User: The target is a YlxR domain-containing protein from Bacillota: MKRKKIPMRMCIGCREMKPKNELIRIVKTPDNNVEIDPTGKKSGRGAYVCKNDKCIEASMKENQLSKALDINVTKEIVSKIKEELSNL

The starting nanobody, numbered sequentially along its chain, is: QLQLVESGGGLVQAGGSLRLSCTASGSTYDMGWFRQGPGKEREFVAYISGSGRYTYYADSVKGRFTISRDNAKNTLYLQMNSLKSEDTAVYYCAAEGSRDDPEFVWGKGTRVTVSS

Here is the predicted structure of the unmutated complex.
Amino acid sequence: MKRKKIPMRMCIGCREMKPKNELIRIVKTPDNNVEIDPTGKKSGRGAYVCKNDKCIEASMKENQLSKALDINVTKEIVSKIKEELSNL
Amino acid sequence: QLQLVESGGGLVQAGGSLRLSCTASGSTYDMGWFRQGPGKEREFVAYISGSGRYTYYADSVKGRFTISRDNAKNTLYLQMNSLKSEDTAVYYCAAEGSRDDPEFVWGKGTRVTVSS
Repeated sequence: MKRKKIPMRMCIGCREMKPKNELIRIVKTPDNNVEIDPTGKKSGRGAYVCKNDKCIEASMKENQLSKALDINVTKEIVSKIKEELSNL
Repeated sequence: QLQLVESGGGLVQAGGSLRLSCTASGSTYDMGWFRQGPGKEREFVAYISGSGRYTYYADSVKGRFTISRDNAKNTLYLQMNSLKSEDTAVYYCAAEGSRDDPEFVWGKGTRVTVSS
């Protein structure tokens, strides 16, 4: 009998597969807003990042969010998301 | 239920090339290749976005491997050039099958052996 597995997602910072509950979801909603999704329940395209400063910093470099969410995420929005992630 | 089938693995001499393919039974979003060498944990190799617009590579394969996809055929590729013995591994295709809560689905793997 197999035990239930926690869903795995890739961290965009380190590119390692992690259990979803160890990651923070950033979502592009259907109306093209980019926001943190603490519950994982918001509709839209998600990107995941580990809950540590190293991965948060890496995920905010070089248009990583824009690439992961397939939308132009401005530097202002990246800065807002980074600040919000640091206050979690 | 989304299923992934890898192919193209085999025995190749160092310096040689192989092309891996992965066919999905349905629609996919982001896809990637991972590998597990003897006695090692599974590690990231390459990633491609659902549109194919963005790619990322592990440092150990940059410049030698190319990931690509053909969305009309639901197929992911990994072109592996300049193969080294340390590239010996079982290579796994992975794909997101759902937009809102994408769990990666995994293939069964295809074995690549690089001989010196």

Advisor: All structures and outcomes here are computed predictions, and none has been checked by experiment.

User: What does Asp100Pro do to the nanobody?

Advisor: It is predicted to be harmful. In the starting design, our reference, Asp100 makes a backbone hydrogen bond to the target's Arg25. The mutant has no reliable docked structure, but proline lacks an amide hydrogen and restricts the backbone, so it may distort this loop.

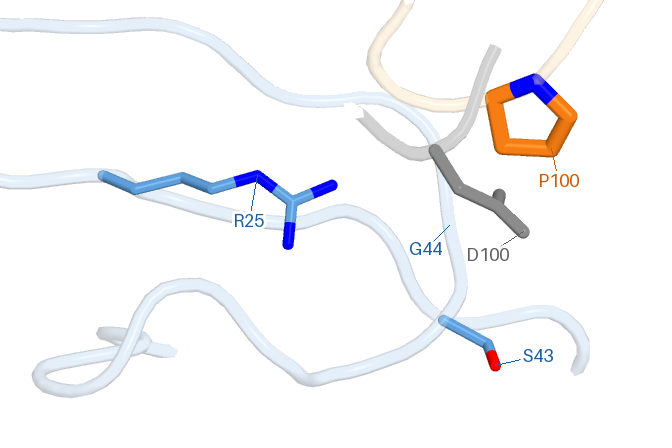
Asp100Pro near target Arg25, Ser43 and Gly44, with the old side chain gray, the new one orange and target residues blue. Throughout, dashed lines are the polar contacts of just the one model drawn; the discussion ignores those that don't recur across predictions.

User: And Tyr54Ala with Glu96Arg?

Advisor: This pair is also predicted to be harmful. Tyr54 rests against the target's Lys67, and Glu96 forms a salt bridge with the target's Arg45. The mutant's placement is uncertain; losing the ring or setting two positive charges together could each be responsible.

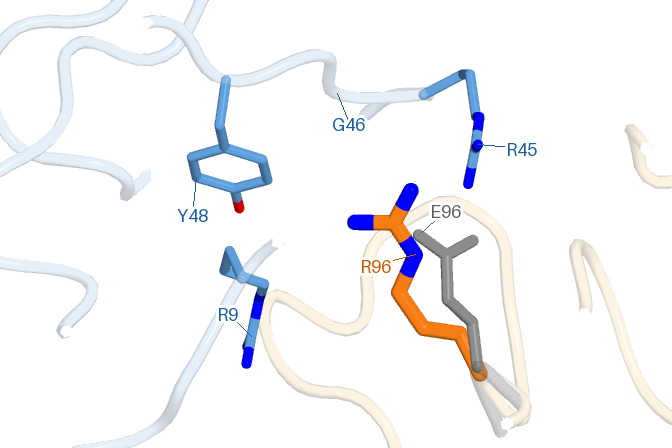
Glu96Arg overlaid on the reference pose, near target Arg9, Arg45 and Tyr48.

User: How about Tyr56Asn with Asp101Tyr?

Advisor: The prediction is harmful. Tyr56 lies against target Arg15, Gln64 and Lys67, while Asp101 forms salt bridges with target Arg9 and Lys20. The design shrinks one side chain and neutralizes the other, and no dependable complex emerges to show which matters.

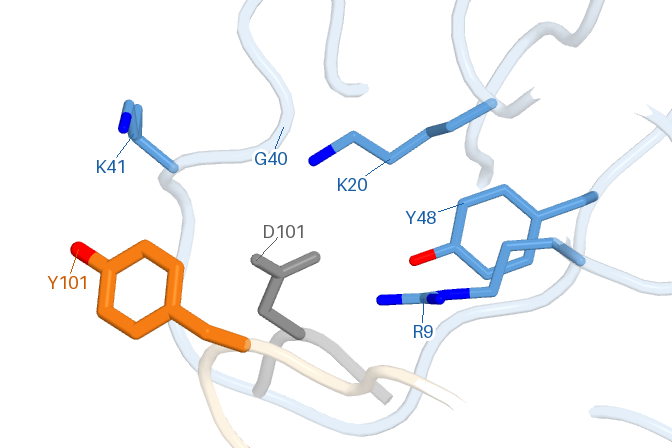
Asp101Tyr with target Arg9, Lys20 and Tyr48.

User: What happens with Tyr54Lys and Tyr56Glu?

Advisor: Together they are predicted to be harmful. Both tyrosines touch the target's Lys67, and flexible, charged replacements may cover its hydrocarbon stem less well than rings do. The new contacts cannot be assigned with confidence.

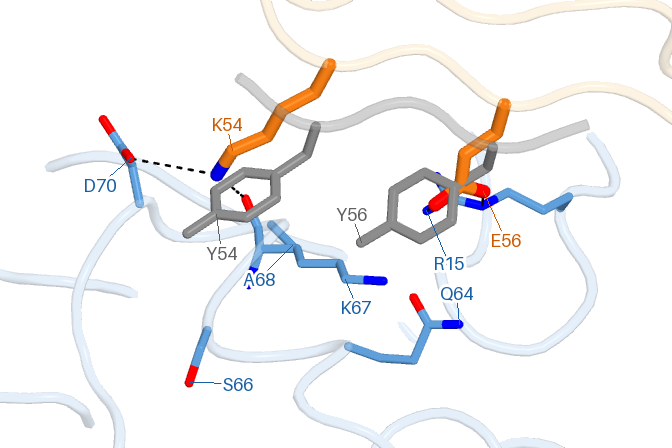
Tyr54Lys and Tyr56Glu around target Arg15, Gln64 and Lys67.

User: What about Asp101Glu with Pro102Asp?

Advisor: These mutations are expected to be harmful. Both original residues make backbone hydrogen bonds to the target's Arg9, and the mutant finds no convincing position. Since it keeps one acid and adds another near a basic patch, geometry probably matters as well as charge.

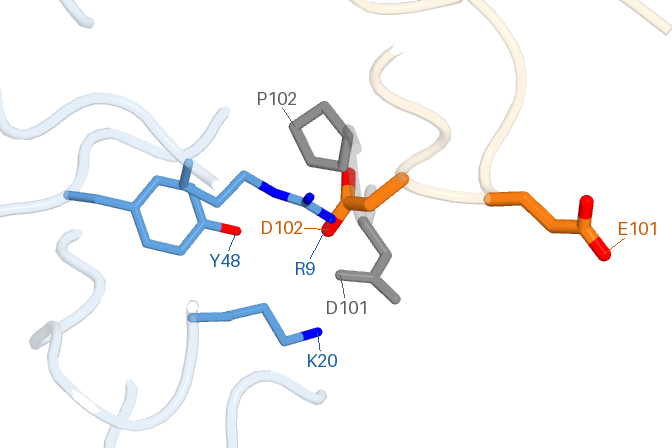
Asp101Glu and Pro102Asp overlaid on the reference pose, beside target Arg9, Lys20 and Tyr48.

User: And Asp100His with Asp101Gln?

Advisor: That combination is predicted to be harmful. It removes two negative charges from a loop that meets target Arg9, Lys20 and Arg25. Poorer charge matching is a plausible cause, though the mutant's docking is too uncertain to confirm it.

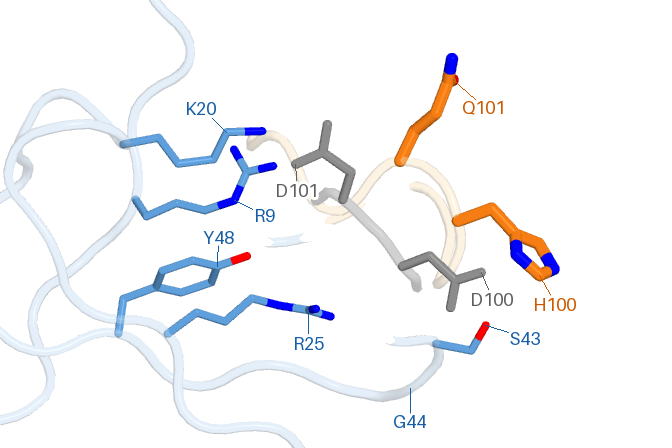
Asp100His and Asp101Gln near target Arg9, Lys20 and Arg25.

User: How do Arg53Lys and Glu103Val fare?

Advisor: They come out as harmful in the prediction, so the starting design remains the reference. Arg53 forms a salt bridge with target Asp70, and Glu103 leans on target Pro7. Lysine keeps the charge with less reach, while valine is short and branched, but without a trustworthy complex the cause stays open.

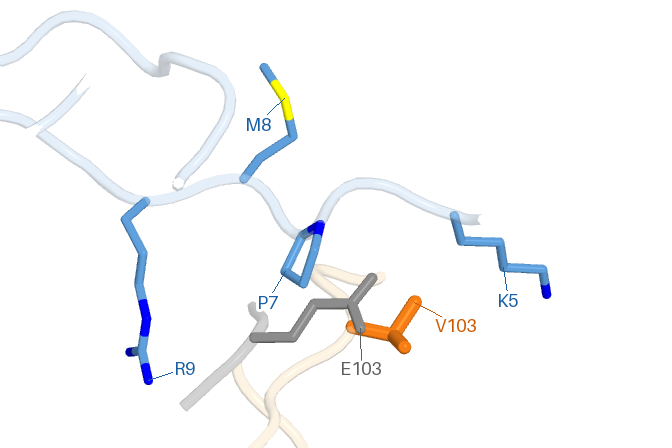
Glu103Val beside target Pro7, Met8 and Arg9.

User: What does Ser51Asn do?

Advisor: It is predicted to be harmless, with no gain, and is not kept. Neither serine nor asparagine holds a consistent contact with the target here, which fits the lack of change.

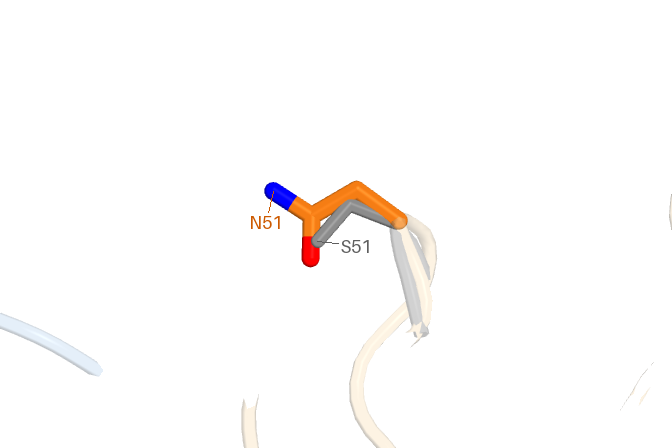
Ser51Asn with the reference overlaid on the new pose and no target residue close enough to draw.

User: And Gly97Thr with Arg99Glu?

Advisor: The pair is predicted to be harmless but no better, so the reference stands. Arg99 sits near the target's similarly charged Lys28, whereas Glu99 lies against the target's Arg45. Position 97 has no lasting contact in either form. The contacts do not explain why relieving the repulsion brings no benefit.

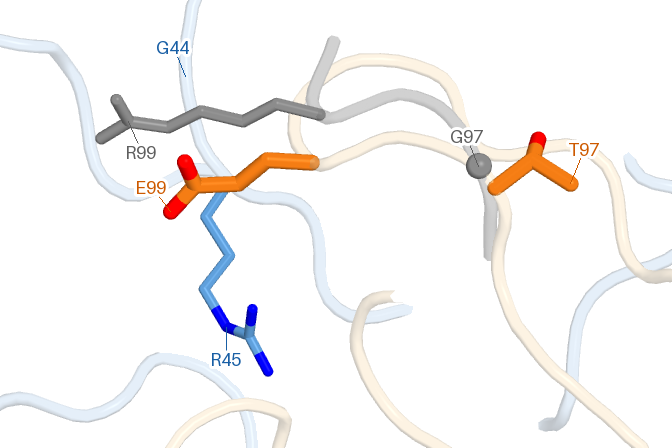
Gly97Thr and Arg99Glu near target Gly44 and Arg45.

User: What about Tyr47Trp with Tyr56His?

Advisor: These are predicted to be very helpful, and the design becomes the reference. Trp47 covers target Met10, as the tyrosine does. His56 still touches target Arg15, but replaces simple packing with hydrogen bonds to target Gln64 and Lys67. Nearby, the binder's Tyr54 gains contact with target Asp70, and the binder's Thr55 adds a backbone hydrogen bond to target Lys67. A compact polar ring may suit this helical patch, although neither mutation is tested alone.

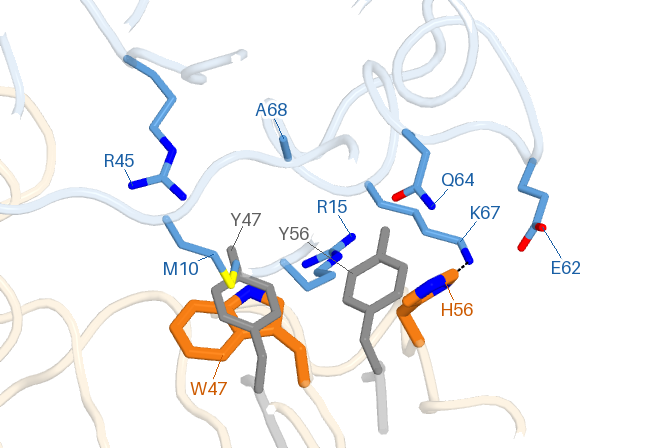
Tyr47Trp and Tyr56His with target Met10, Arg15, Gln64 and Lys67.

User: From there, what does Ser51Arg do?

Advisor: The mutation is predicted to be harmful. In this reference, Ser51 hydrogen-bonds to target Asp70. Arginine makes no stable contact despite its complementary charge, and the binder's His56 loses its bond to target Lys67. The long side chain probably cannot fit where serine does.

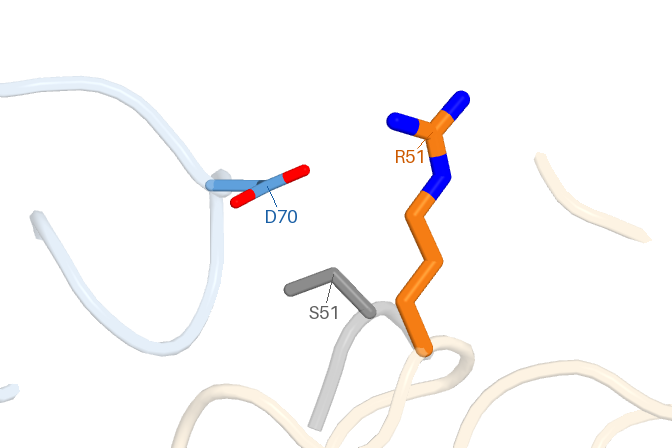
Ser51Arg beside target Asp70.

User: And His56Phe with Asp101Pro?

Advisor: A harmful effect is predicted. Phe56 touches target Arg15 and Lys67 but cannot make histidine's hydrogen bonds, and Pro101 gives up the salt bridge to target Arg9. The binder's Thr55 and Asp100 also lose backbone hydrogen bonds. A new contact between binder Tyr29 and target Arg45 apparently does not compensate.

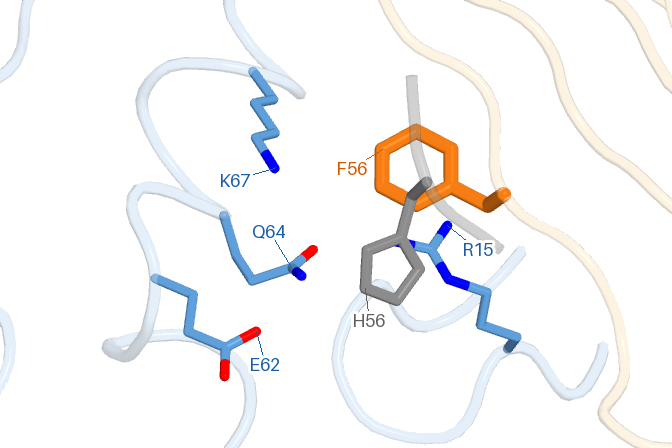
His56Phe among target Arg15, Gln64 and Lys67.

User: How about Tyr54Phe with Asp100Glu?

Advisor: Although conservative, they are predicted to be harmful. Tyr54 spans target Ser66, Lys67 and Asp70, while phenylalanine keeps only Lys67. Glu100 loses the aspartate's contacts with target Arg25 and Gly44. Binder Trp47 also parts from target Met10, and binder His56 loses its bond to Lys67. The hydroxyl, the shorter acid or both may help seat the nanobody.

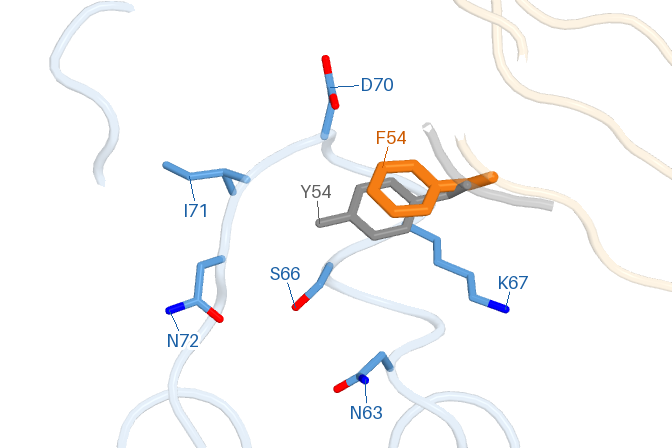
Tyr54Phe near target Ser66, Lys67 and Asp70.

User: What happens with Arg53Ser and Tyr54Trp?

Advisor: This pair is predicted to be very harmful. Serine cannot reproduce Arg53's salt bridge to target Asp70, and tryptophan may be too bulky for Tyr54's place against target Ser66, Lys67 and Asp70. Both are inferences, because the mutant cannot be placed reliably.

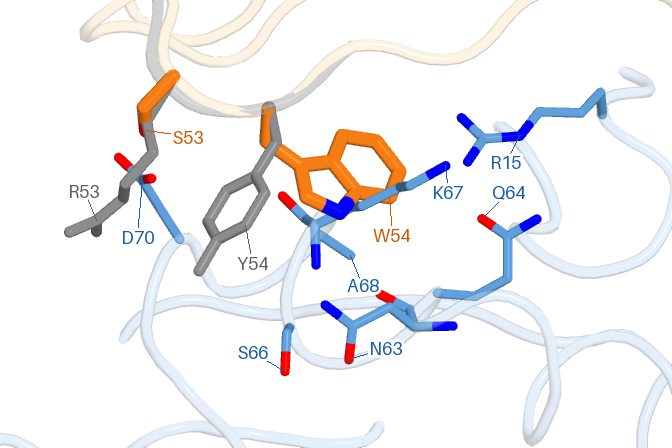
Arg53Ser and Tyr54Trp overlaid on the reference pose, near target Ser66, Lys67 and Asp70.

User: And Trp47Gln with Arg99Glu?

Advisor: They are predicted to be helpful, and both enter the reference. Position 47 trades packing against target Met10 for a hydrogen bond to target Arg15. Position 99 goes from touching target Arg45 to making a backbone hydrogen bond with it. The binder's Phe34 now meets Met10 as its Phe104 leaves, and its Gly50 bonds to target Asp70. On the other hand, binder Asp100 loses its bond to target Arg25, and binder Asp30 comes close to the negative Asp70. An amide and an acid plausibly suit the two target arginines, but their contributions cannot be separated.

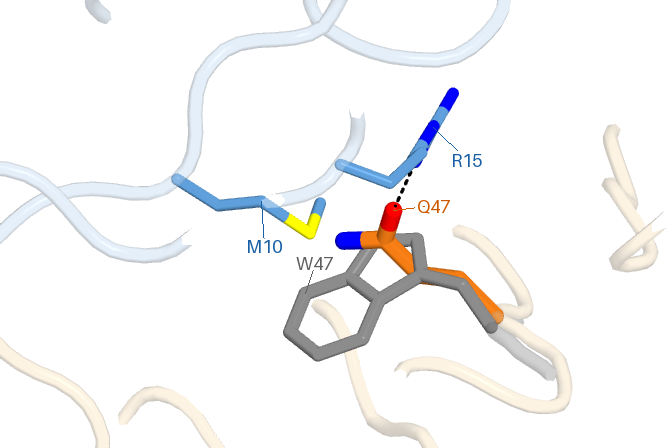
Trp47Gln with target Met10 and Arg15.

User: What about Asp30Asn with Gln47Tyr?

Advisor: The combination is predicted to be harmless, leaving the reference unchanged. Asn30 gives up a salt bridge to target Arg45, escapes the repulsion from target Asp70 and hydrogen-bonds to the backbone of target Ala68. Tyr47 exchanges the bond to target Arg15 for contact with target Met10. Gains and losses may cancel.

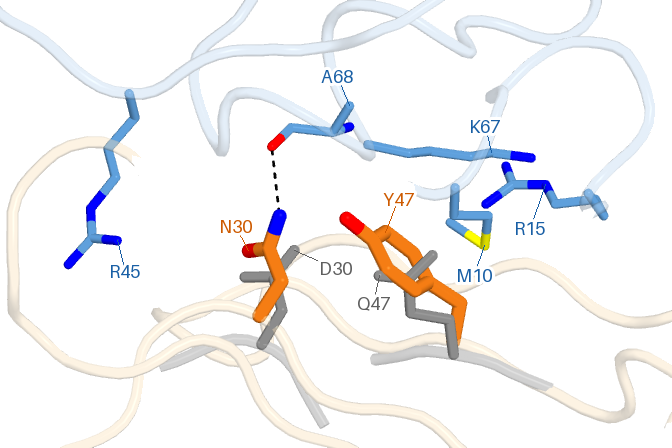
Asp30Asn and Gln47Tyr near target Met10, Arg15, Arg45 and Ala68.

User: How do His56Tyr and Glu103Val fare?

Advisor: The prediction is strongly harmful. Tyr56 touches target Arg15 and Gln64 but lacks histidine's hydrogen bonds to Gln64 and Lys67. Val103 only grazes target Arg9, whereas glutamate contacts target Pro7 and bonds to the backbone of target Met8. The binder's Gly50 and Tyr54 lose hydrogen bonds too, although its Asp100 regains one. Lost polar contacts at either site could explain the drop.

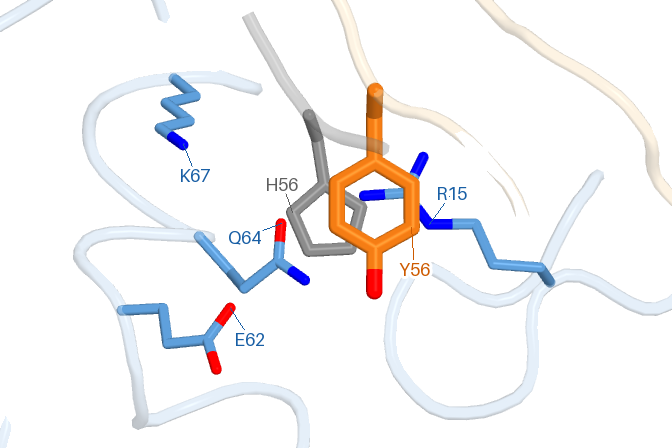
His56Tyr among target Arg15, Gln64 and Lys67.

User: What does Asp30Asn do alone?

Advisor: It is predicted to be helpful and joins the reference. Asn30 again bonds to the backbone of target Ala68. Binder Gly97 gains a backbone hydrogen bond to target Arg45, while binder Thr55 loses one to target Lys67. A neutral hydrogen-bond donor near the target's Asp70 seems worth more than the salt bridge to Arg45. This also suggests that Gln47Tyr offsets the benefit when the two are combined.

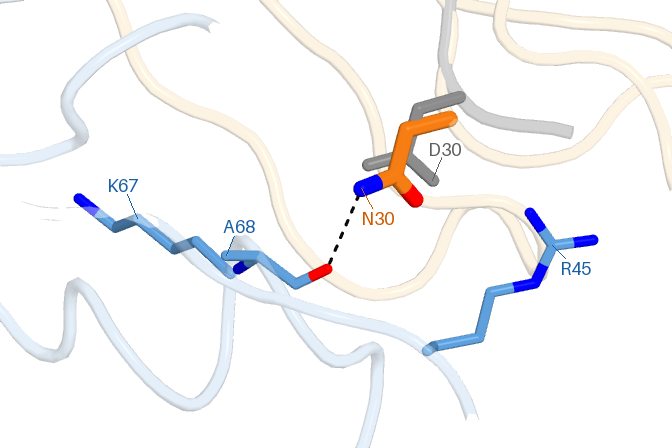
Asp30Asn beside target Arg45, Lys67 and Ala68.

User: And Tyr29Gln?

Advisor: That mutation is predicted to be harmless, without improvement, and is not carried forward. Tyr29 lies against target Arg45 and Asp70 and bonds to the backbone of target Leu69. Glutamine instead hydrogen-bonds to Arg45, while binder Gly97 loses its own bond there. The two arrangements appear roughly equivalent.

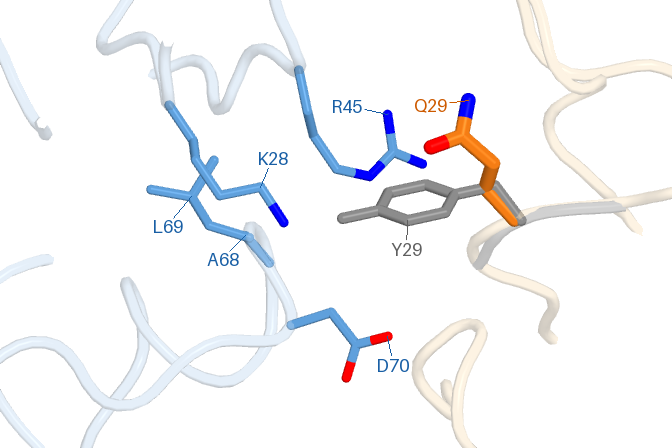
Tyr29Gln near target Arg45, Leu69 and Asp70.

User: Which design is best overall?

Advisor: The one carrying Asp30Asn, Tyr47Gln, Tyr56His and Arg99Glu is predicted to be far better than the start, with a confidently modelled interface.

Its sequence is: QLQLVESGGGLVQAGGSLRLSCTASGSTYNMGWFRQGPGKEREFVAQISGSGRYTHYADSVKGRFTISRDNAKNTLYLQMNSLKSEDTAVYYCAAEGSEDDPEFVWGKGTRVTVSS

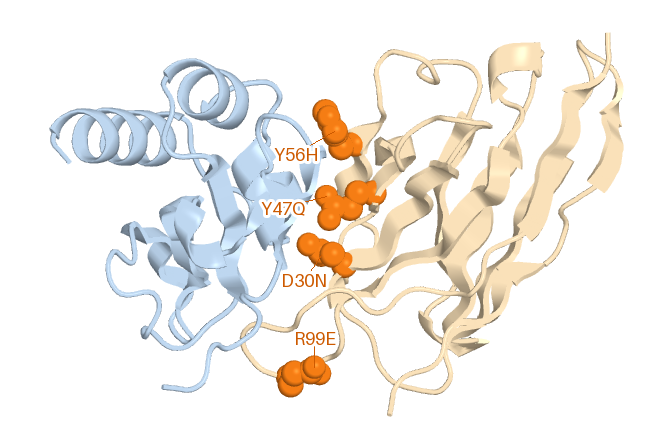
The final complex, with the target pale blue, the binder pale orange and side chains that differ from the start as orange spheres.

User: What does this target want from a binder?

Advisor: Along the target's stretch from Gln64 to Asn72, the predictions favor well-placed hydrogen bonds from the binder: a neutral amide at 30, a small serine at 51, tyrosine at 54 and histidine at 56.

For the target's basic residues, they favor binder Gln47 against Arg15, Glu96 and Glu99 around Arg45, and the short acid Asp101 against Arg9 and Lys20. The binder's Phe34, Phe44, Phe104 and Trp106 supply hydrophobic cover for target Met10 and Met17, though they are never varied. Binder position 29 accepts tyrosine or glutamine.

The predictions argue against arginine at binder positions 51 or 96, proline at 100 or 101, and replacing Arg53, Tyr54, His56, Asp100, Asp101 or Glu103. Much of that evidence comes from paired mutations, so the clearest single lessons are Asn30, Ser51 over arginine, and no proline at 100.